Side-chain changes in a minibinder for a bacterial GTP-binding protein

A histidine on one of the target's helices, a turn away from an arginine, offers a binder both a ring to lean against and a partner for hydrogen bonds. The target is a GTP-binding protein from Pseudomonadota, and the sequence used may be just one domain of it. The binder has 86 residues and meets the target mainly with its beta strands. All structures and outcomes here are model predictions, so experiments might show different binding effects.

Target sequence: MPIEKHDLIHECPESKDTIHKLKMSDQHFAKLFEEYHNLQHEVHRIETEVETTSDEYLETQKKKRLSLKDQLSAIIKDYEASITS

Starting binder: NLLNLLKGKTKEEIKEILKDIKKEYEKQGATVLADEDGNYLEIRNGKNVTMIVDVMFYELSDGTTAIDIFIFDKKENKTYTATYEQ

Co-folded model of the target and the binder:
Amino acid sequence: MPIEKHDLIHECPESKDTIHKLKMSDQHFAKLFEEYHNLQHEVHRIETEVETTSDEYLETQKKKRLSLKDQLSAIIKDYEASITS
Amino acid sequence: NLLNLLKGKTKEEIKEILKDIKKEYEKQGATVLADEDGNYLEIRNGKNVTMIVDVMFYELSDGTTAIDIFIFDKKENKTYTATYEQ
């Protein structure tokens, strides 16, 4: 079974230093990152038919994943703006 | 716990520990699926996923290796994580 690299760092490689820093220093960011990573693995297992769920459950998890990505992206953007002169 | 075994280790030490973890769970009767690099383990009892161990390595802009450990225990529905530099 191929493991796709769907983690946030591979999606946003230009921000890898920021993501690492925030994971180390910001508990809220770290929690959201963990939830995002968990959802990536869960959606992958459902879409590759390792786990079976309803279409409604899958759609809910995808929406939650998108919401988490938006929240993580906003925090990254704010942090990078705060350190740019 | 499993996080304590991996936390603080180097990339090379982690890769060896993951091989040992896979062997130990298989010895106990679990099915363990691994990615090609050996950095991701999916531990199953029959067809049921019971645990995921996902270790990610990144090279930061200054050449430092960042290590990110993620362990999901499905029985407890709990995730253990560690993030550090080597």

That histidine is the target's His41, and the arginine is Arg45. The site continues along the helices through His37, Phe33, Lys23, His20 and Asp17, and takes in Lys5 and Asp7 on a loop. Every change is made in the binder, and each variant is compared with the current lead, which at first is the starting design.

1. What does D35N+Y58F+L60N+F70L do to the starting design? It ranks far worse, and the model cannot place it on the target with confidence. In the lead, loop residue Asp35 only grazes the target's Ile3. On the third strand, Tyr58 rests against target Ile9 and Leu60 against target His20, while Phe70 on the fourth strand covers target His37, Asn38 and His41. Making position 60 polar and position 70 smaller could weaken this packing, but with four changes together no single one can be blamed.

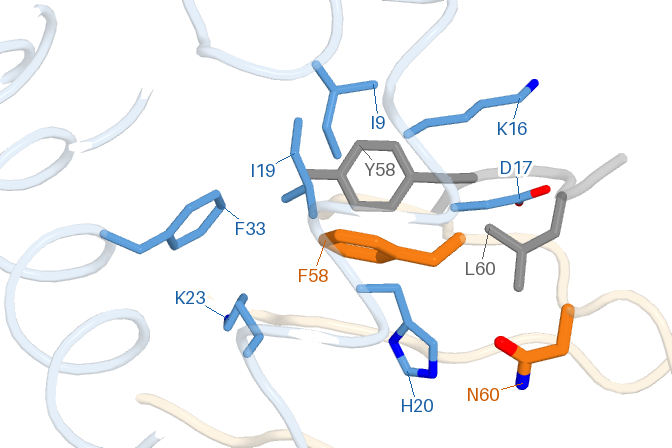
Y58F and L60N near target Ile9, Lys16, Asp17, His20, Lys23 and Phe33, with old side chains in gray, new ones in orange and target residues in blue. These views use one predicted model apiece and draw its polar contacts as dashes; the text follows the consensus of the predictions, so the two can differ.

2. How does F57I, on the third strand, compare? It ranks about the same, and the lead is unchanged. Neither phenylalanine nor isoleucine makes steady contact with the target here. Side chains along a strand point to alternate faces, so position 57 probably faces away from the surface that its neighbors Met56 and Tyr58 present to the target.

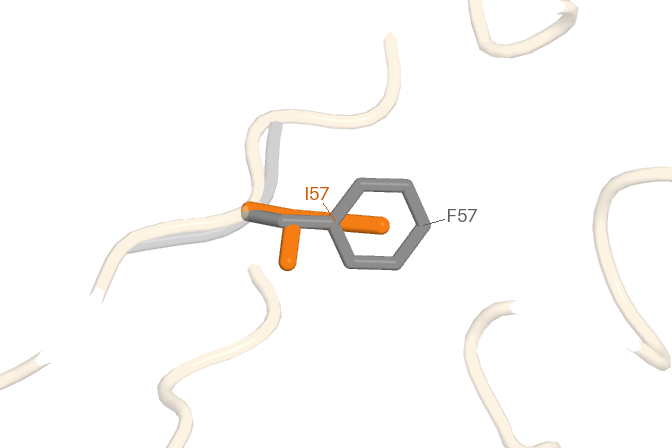
F57I, with no target residue close enough to be drawn.

3. What follows from R44Q+D54L+E59A+A66P? The variant ranks far worse. Asp54, on the third strand, forms hydrogen bonds with target His37 and His41, whereas leucine can only lie against His41. Gln44 gives up a marginal touch on target Val50, Ala59 keeps the backbone hydrogen bond to target Lys16, and Pro66 still meets target His20. The binder also shifts, bringing its Asp35 and Asp37 close to the like-charged target Glu4 and breaking the salt bridge from its Lys74 to target Glu51. The lost histidine bonds are a plausible cause, as is a proline in the fourth strand, where it cannot donate a backbone hydrogen bond.

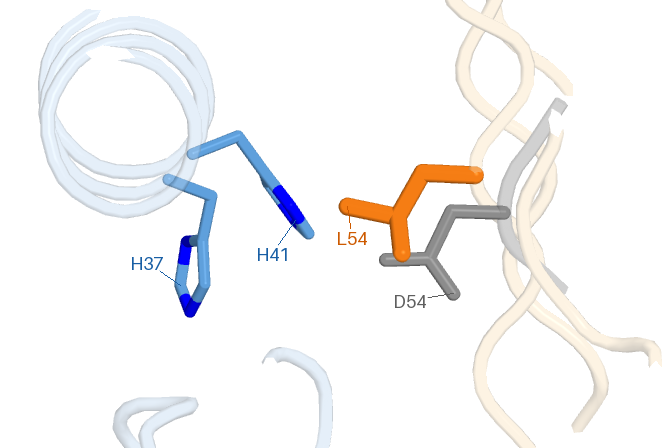
D54L beside target His37 and His41.

4. Does E59Q, which removes a negative charge from the third strand, alter the ranking? The two designs come out about level, so the lead stays. Position 59 bonds to target Lys16 through its backbone, which glutamine does as well as glutamate. That probably explains why the charge is dispensable. Binder Thr83 slips off target Lys23 at no evident cost.

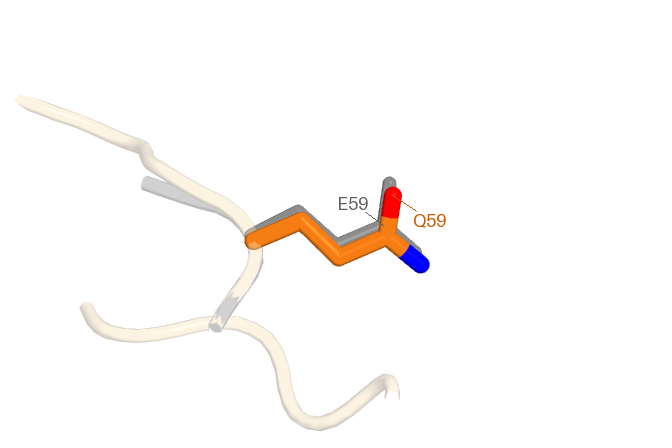
E59Q, with no target residue near enough to appear.

5. Where does E59Y+L60K+S61H+D68W land? It ranks far worse, with no reliable placement on the target. Besides altering position 59, it replaces Leu60 against target His20, the loop residue Ser61 that hydrogen bonds to target Asp17, and the fourth-strand Asp68 that forms a salt bridge with target Lys23. All four new side chains are larger, so crowding may add to the loss of those interactions, though the effects cannot be separated.

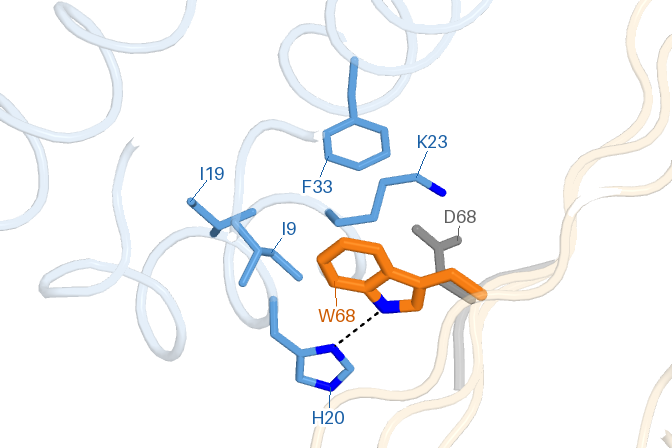
D68W among target Ile9, Ile19, His20, Lys23 and Phe33.

6. What is the effect of Y58F by itself? The ranking hardly moves, and the change is not kept. Phenylalanine sits against target Ile9 just as tyrosine does, which suggests that the ring supplies the useful contact in this design. It also makes Y58F an unlikely sole cause of the result in variant 1.

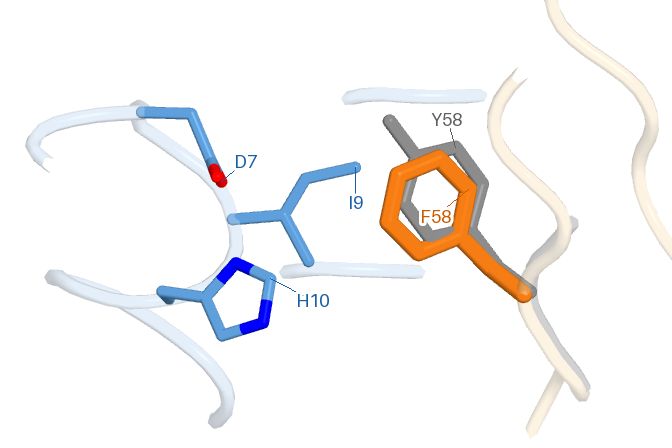
Y58F near target Asp7, Ile9 and His10.

7. How does D54A+L60K+E85Y fare? This combination ranks far worse and yields no trustworthy complex. Alanine cannot make the hydrogen bonds of Asp54 to target His37 and His41. Lysine puts a charge where Leu60 lies against target His20, and tyrosine replaces the fifth-strand Glu85, which hydrogen bonds to that same ring. Both ends of the site are disturbed at once, and either could account for the drop.

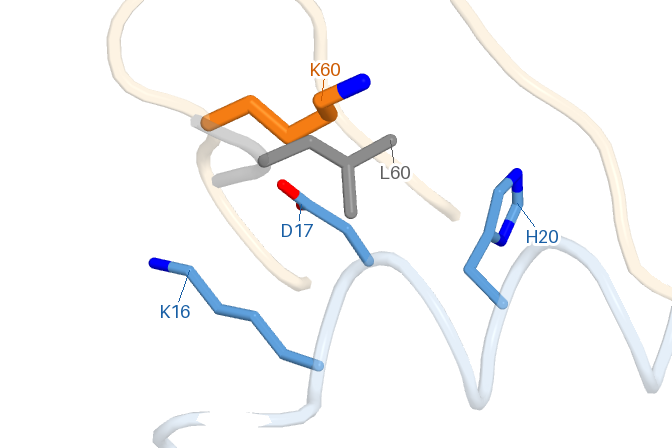
L60K, laid onto the lead's pose, with target Lys16, Asp17 and His20.

8. What happens with I52E, on the third strand? It ranks better and becomes the current lead. Ile52 touches only target His41. Glutamate keeps that contact, extends along target Arg45 and forms a salt bridge with it, while binder Asp54 settles against target His37. Glutamate seems to suit the spot because its carbon stem can rest on the ring while its charged tip reaches the arginine.

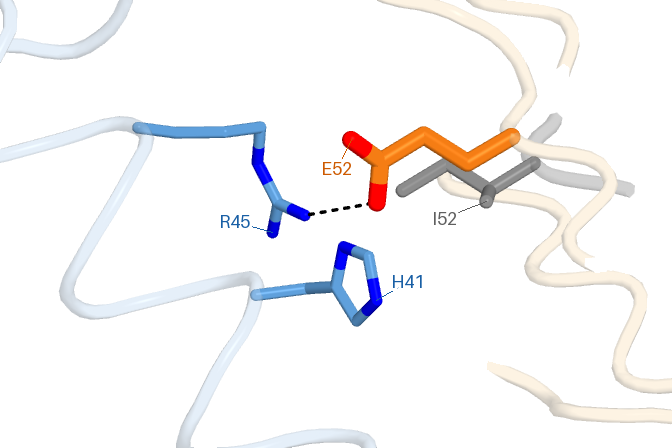
I52E beside target His41 and Arg45.

9. And D68L, on the fourth strand of this new lead? The result ranks far worse, and the model finds no dependable pose. Asp68 pairs with target Lys23 in a salt bridge that leucine cannot form. Apparently nothing in this design makes up for the loss.

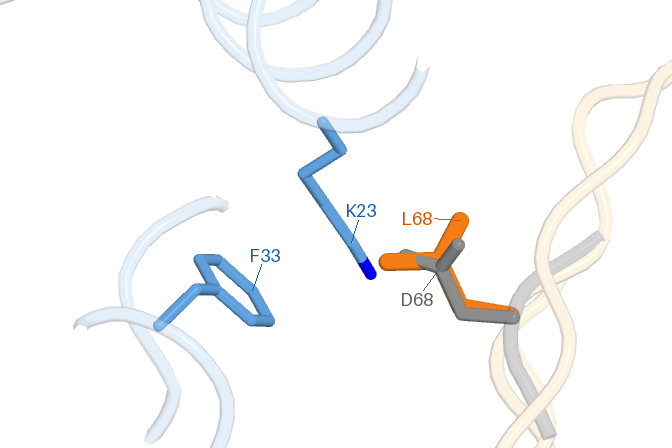
D68L, superimposed on the lead's pose, near target Lys23 and Phe33.

10. What comes of A34V+N39D+D68L+F70L? It ranks better, and all four changes are carried forward. Leu68 gives up the salt bridge but nestles against target Lys23 and Phe33. Leu70 keeps the contacts that Phe70 has in the lead with target Phe33 and His37, losing the one with Glu34. In a loop, the new Asp39 forms a salt bridge with target Lys5, as does the binder's existing Asp37. Val34, on the first strand, makes no steady contact. Binder Tyr58 gains a hydrogen bond to target His20 and binder Phe72 reaches target His37, while Asp54 lets go of His37 and Lys74 loses target Glu51.

Since D68L alone ranks far worse, its effect depends on its companions. The smaller Leu70 may let both leucines fit around target Phe33, or the Lys5 bridges may make up for the lost one, but no variant distinguishes these explanations.

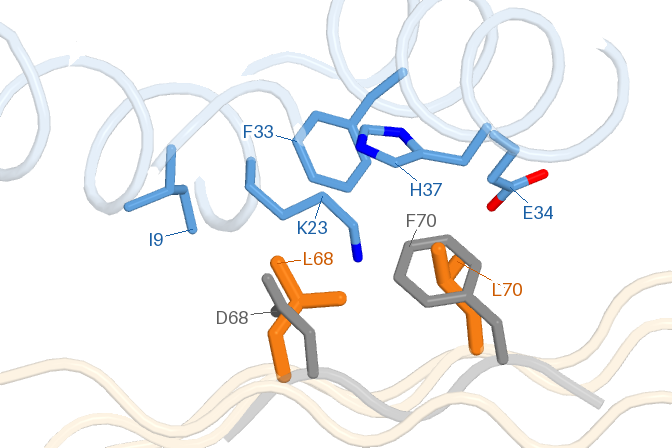
F70L and D68L with target Ile9, Lys23, Phe33, Glu34 and His37.

11. How does the lead respond to I21V+N48K+F57I? The variant ranks far worse, with no convincing placement. Binder Ile21 lies in the second helix, Asn48 and Phe57 in the third strand, and none has steady contact with the target, so contacts do not explain the result. F57I was neutral in the starting design. Trimming two hydrophobic side chains together might loosen the binder's core, but that is conjecture.

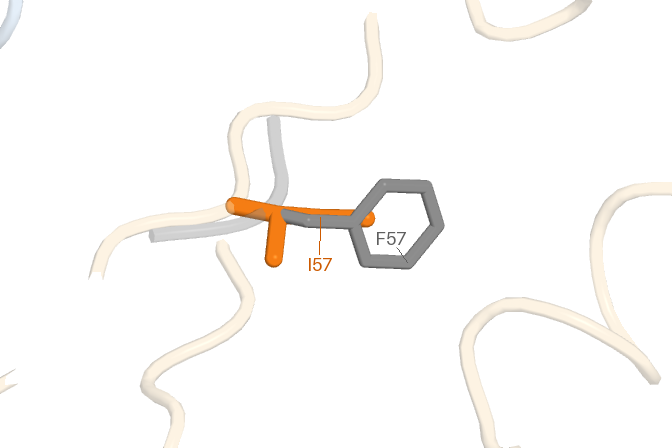
F57I, laid onto the lead's pose, with no target residue close enough to show.

12. What does S61R do in the loop after the third strand? It ranks far worse. Serine hydrogen bonds to target Asp17 through both backbone and side chain. Arginine keeps the backbone bond, lies against Asp17 and forms a salt bridge with it, but elsewhere binder Asp37 loses its bridge to target Lys5. The contacts only partly explain so large a drop. A short serine may fix the loop more precisely than a long, flexible arginine, so an added charge pair is no guarantee of improvement.

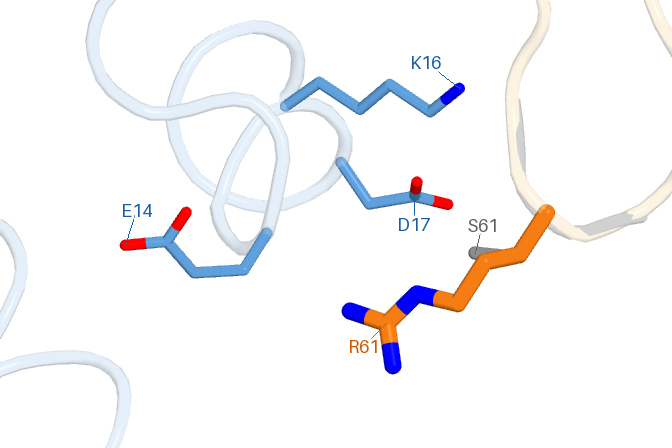
S61R near target Glu14, Lys16 and Asp17.

13. How does M56E, midway along the third strand, turn out? It ranks worse. Methionine lies against target Asp7 without bringing a charge. Glutamate reaches target Lys5 and forms a salt bridge, but it also sits close to the negative Asp7, and binder Asp37 loses its own bridge to Lys5. The variant appears to swap one bridge for another while adding repulsion, and a new contact between binder Tyr40 and target Ile3 does not make up the difference.

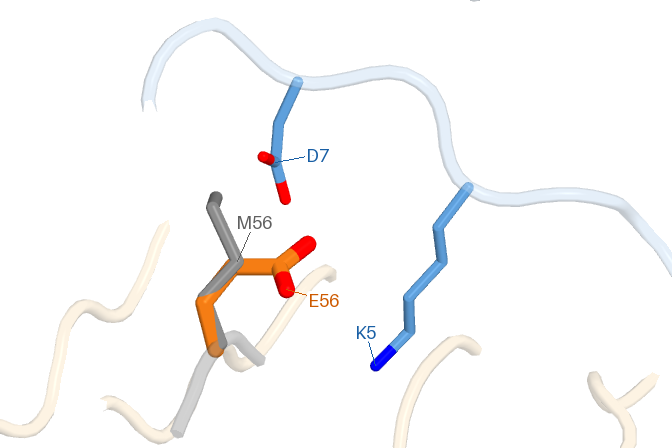
M56E with target Lys5 and Asp7.

14. What is the outcome of L60R, at the end of the third strand? It ranks far worse, and no pose can be assigned with confidence. Leucine rests on the ring of target His20, whereas arginine brings a long, positive side chain close to target Lys16 and Lys21. Asparagine and lysine at position 60 also appear only in variants that rank far worse. This single change supports the inference that the position needs a nonpolar side chain.

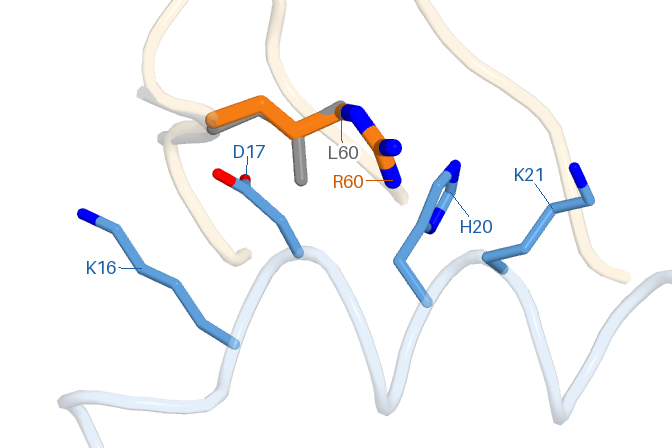
L60R, placed on the lead's pose, with target Lys16, Asp17, His20 and Lys21.

15. What if E52I restores the original residue at position 52? The design ranks far worse. Isoleucine still touches target His41, but the salt bridge to target Arg45 is gone. Binder Leu68 also comes away from target Lys23, Leu70 from Phe33 and Phe72 from His37. Binder Lys74 regains target Glu51 and Thr79 bonds to target Asn38, which is evidently not enough. Together with variant 8, this suggests that Glu52 helps hold the whole sheet in position.

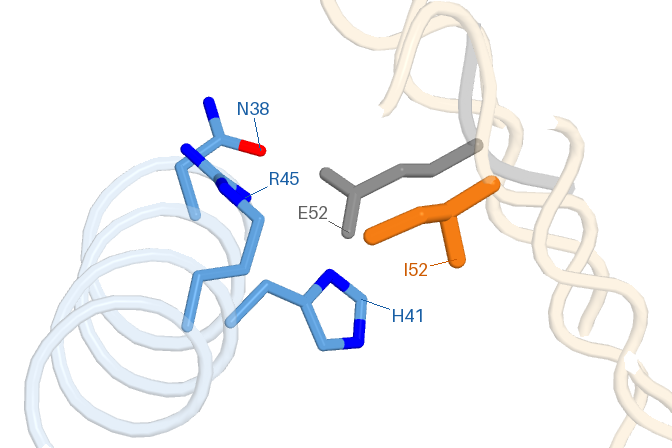
E52I near target Asn38, His41 and Arg45.

16. What does N1S+K11E+A30Y bring? It ranks better and takes over as the lead. Binder positions 1 and 30 lie in loops and position 11 in the second helix, and none makes steady target contact before or after. The only new contact is between binder Met56 and target Phe33. An indirect effect on the binder's shape or charge is possible, but the contacts do not reveal which change matters or why.

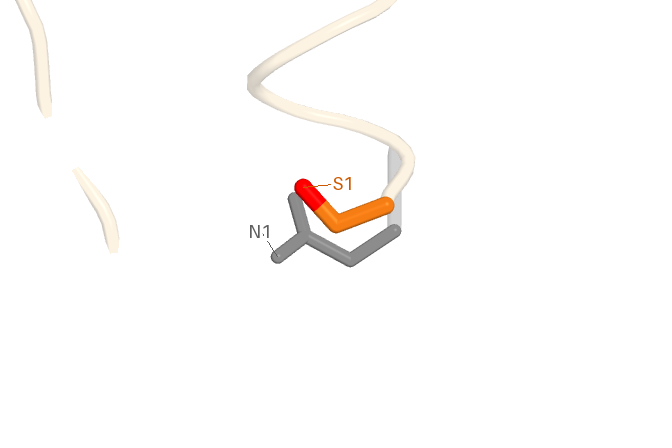
N1S, with no target residue within drawing distance.

Variant 16 is the best design overall. It carries N1S+K11E+A30Y+A34V+N39D+I52E+D68L+F70L, ranks far better than the start and has a confidently predicted interface.

Final binder: SLLNLLKGKTEEEIKEILKDIKKEYEKQGYTVLVDEDGDYLEIRNGKNVTMEVDVMFYELSDGTTAILILIFDKKENKTYTATYEQ

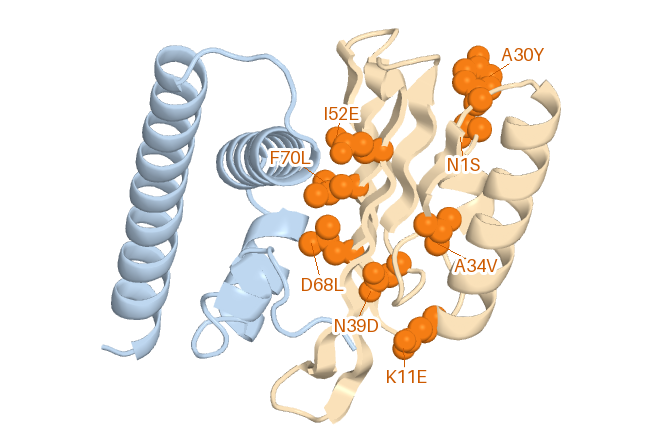
The whole final complex, with the target in pale blue, the binder in pale orange and side chains that differ from the start as orange spheres.

For this target, the predictions favor a sheet with nonpolar side chains in the middle and well-placed polar ones around them. The clearest preferences at binder positions are glutamate at 52 for target Arg45 and His41, leucine at 60 against target His20, and a small hydrogen-bonding serine at 61 for target Asp17. An uncharged methionine suits position 56, between target Asp7, Phe33 and His37, and an aromatic ring at 58 covers target Ile9. Leucines at 68 and 70 around target Phe33 are favored as part of a set that includes Asp39, which joins binder Asp37 at target Lys5. Asp54, bonded to target His41, looks worth keeping, though it is never changed alone.

The predictions argue against a positive or polar residue at 60, arginine at 61, an acid at 56 beside target Asp7, and removing the charge at 68 with no accompanying change. Position 59 binds through its backbone and tolerates glutamine, but residues away from the interface can still move the ranking in either direction.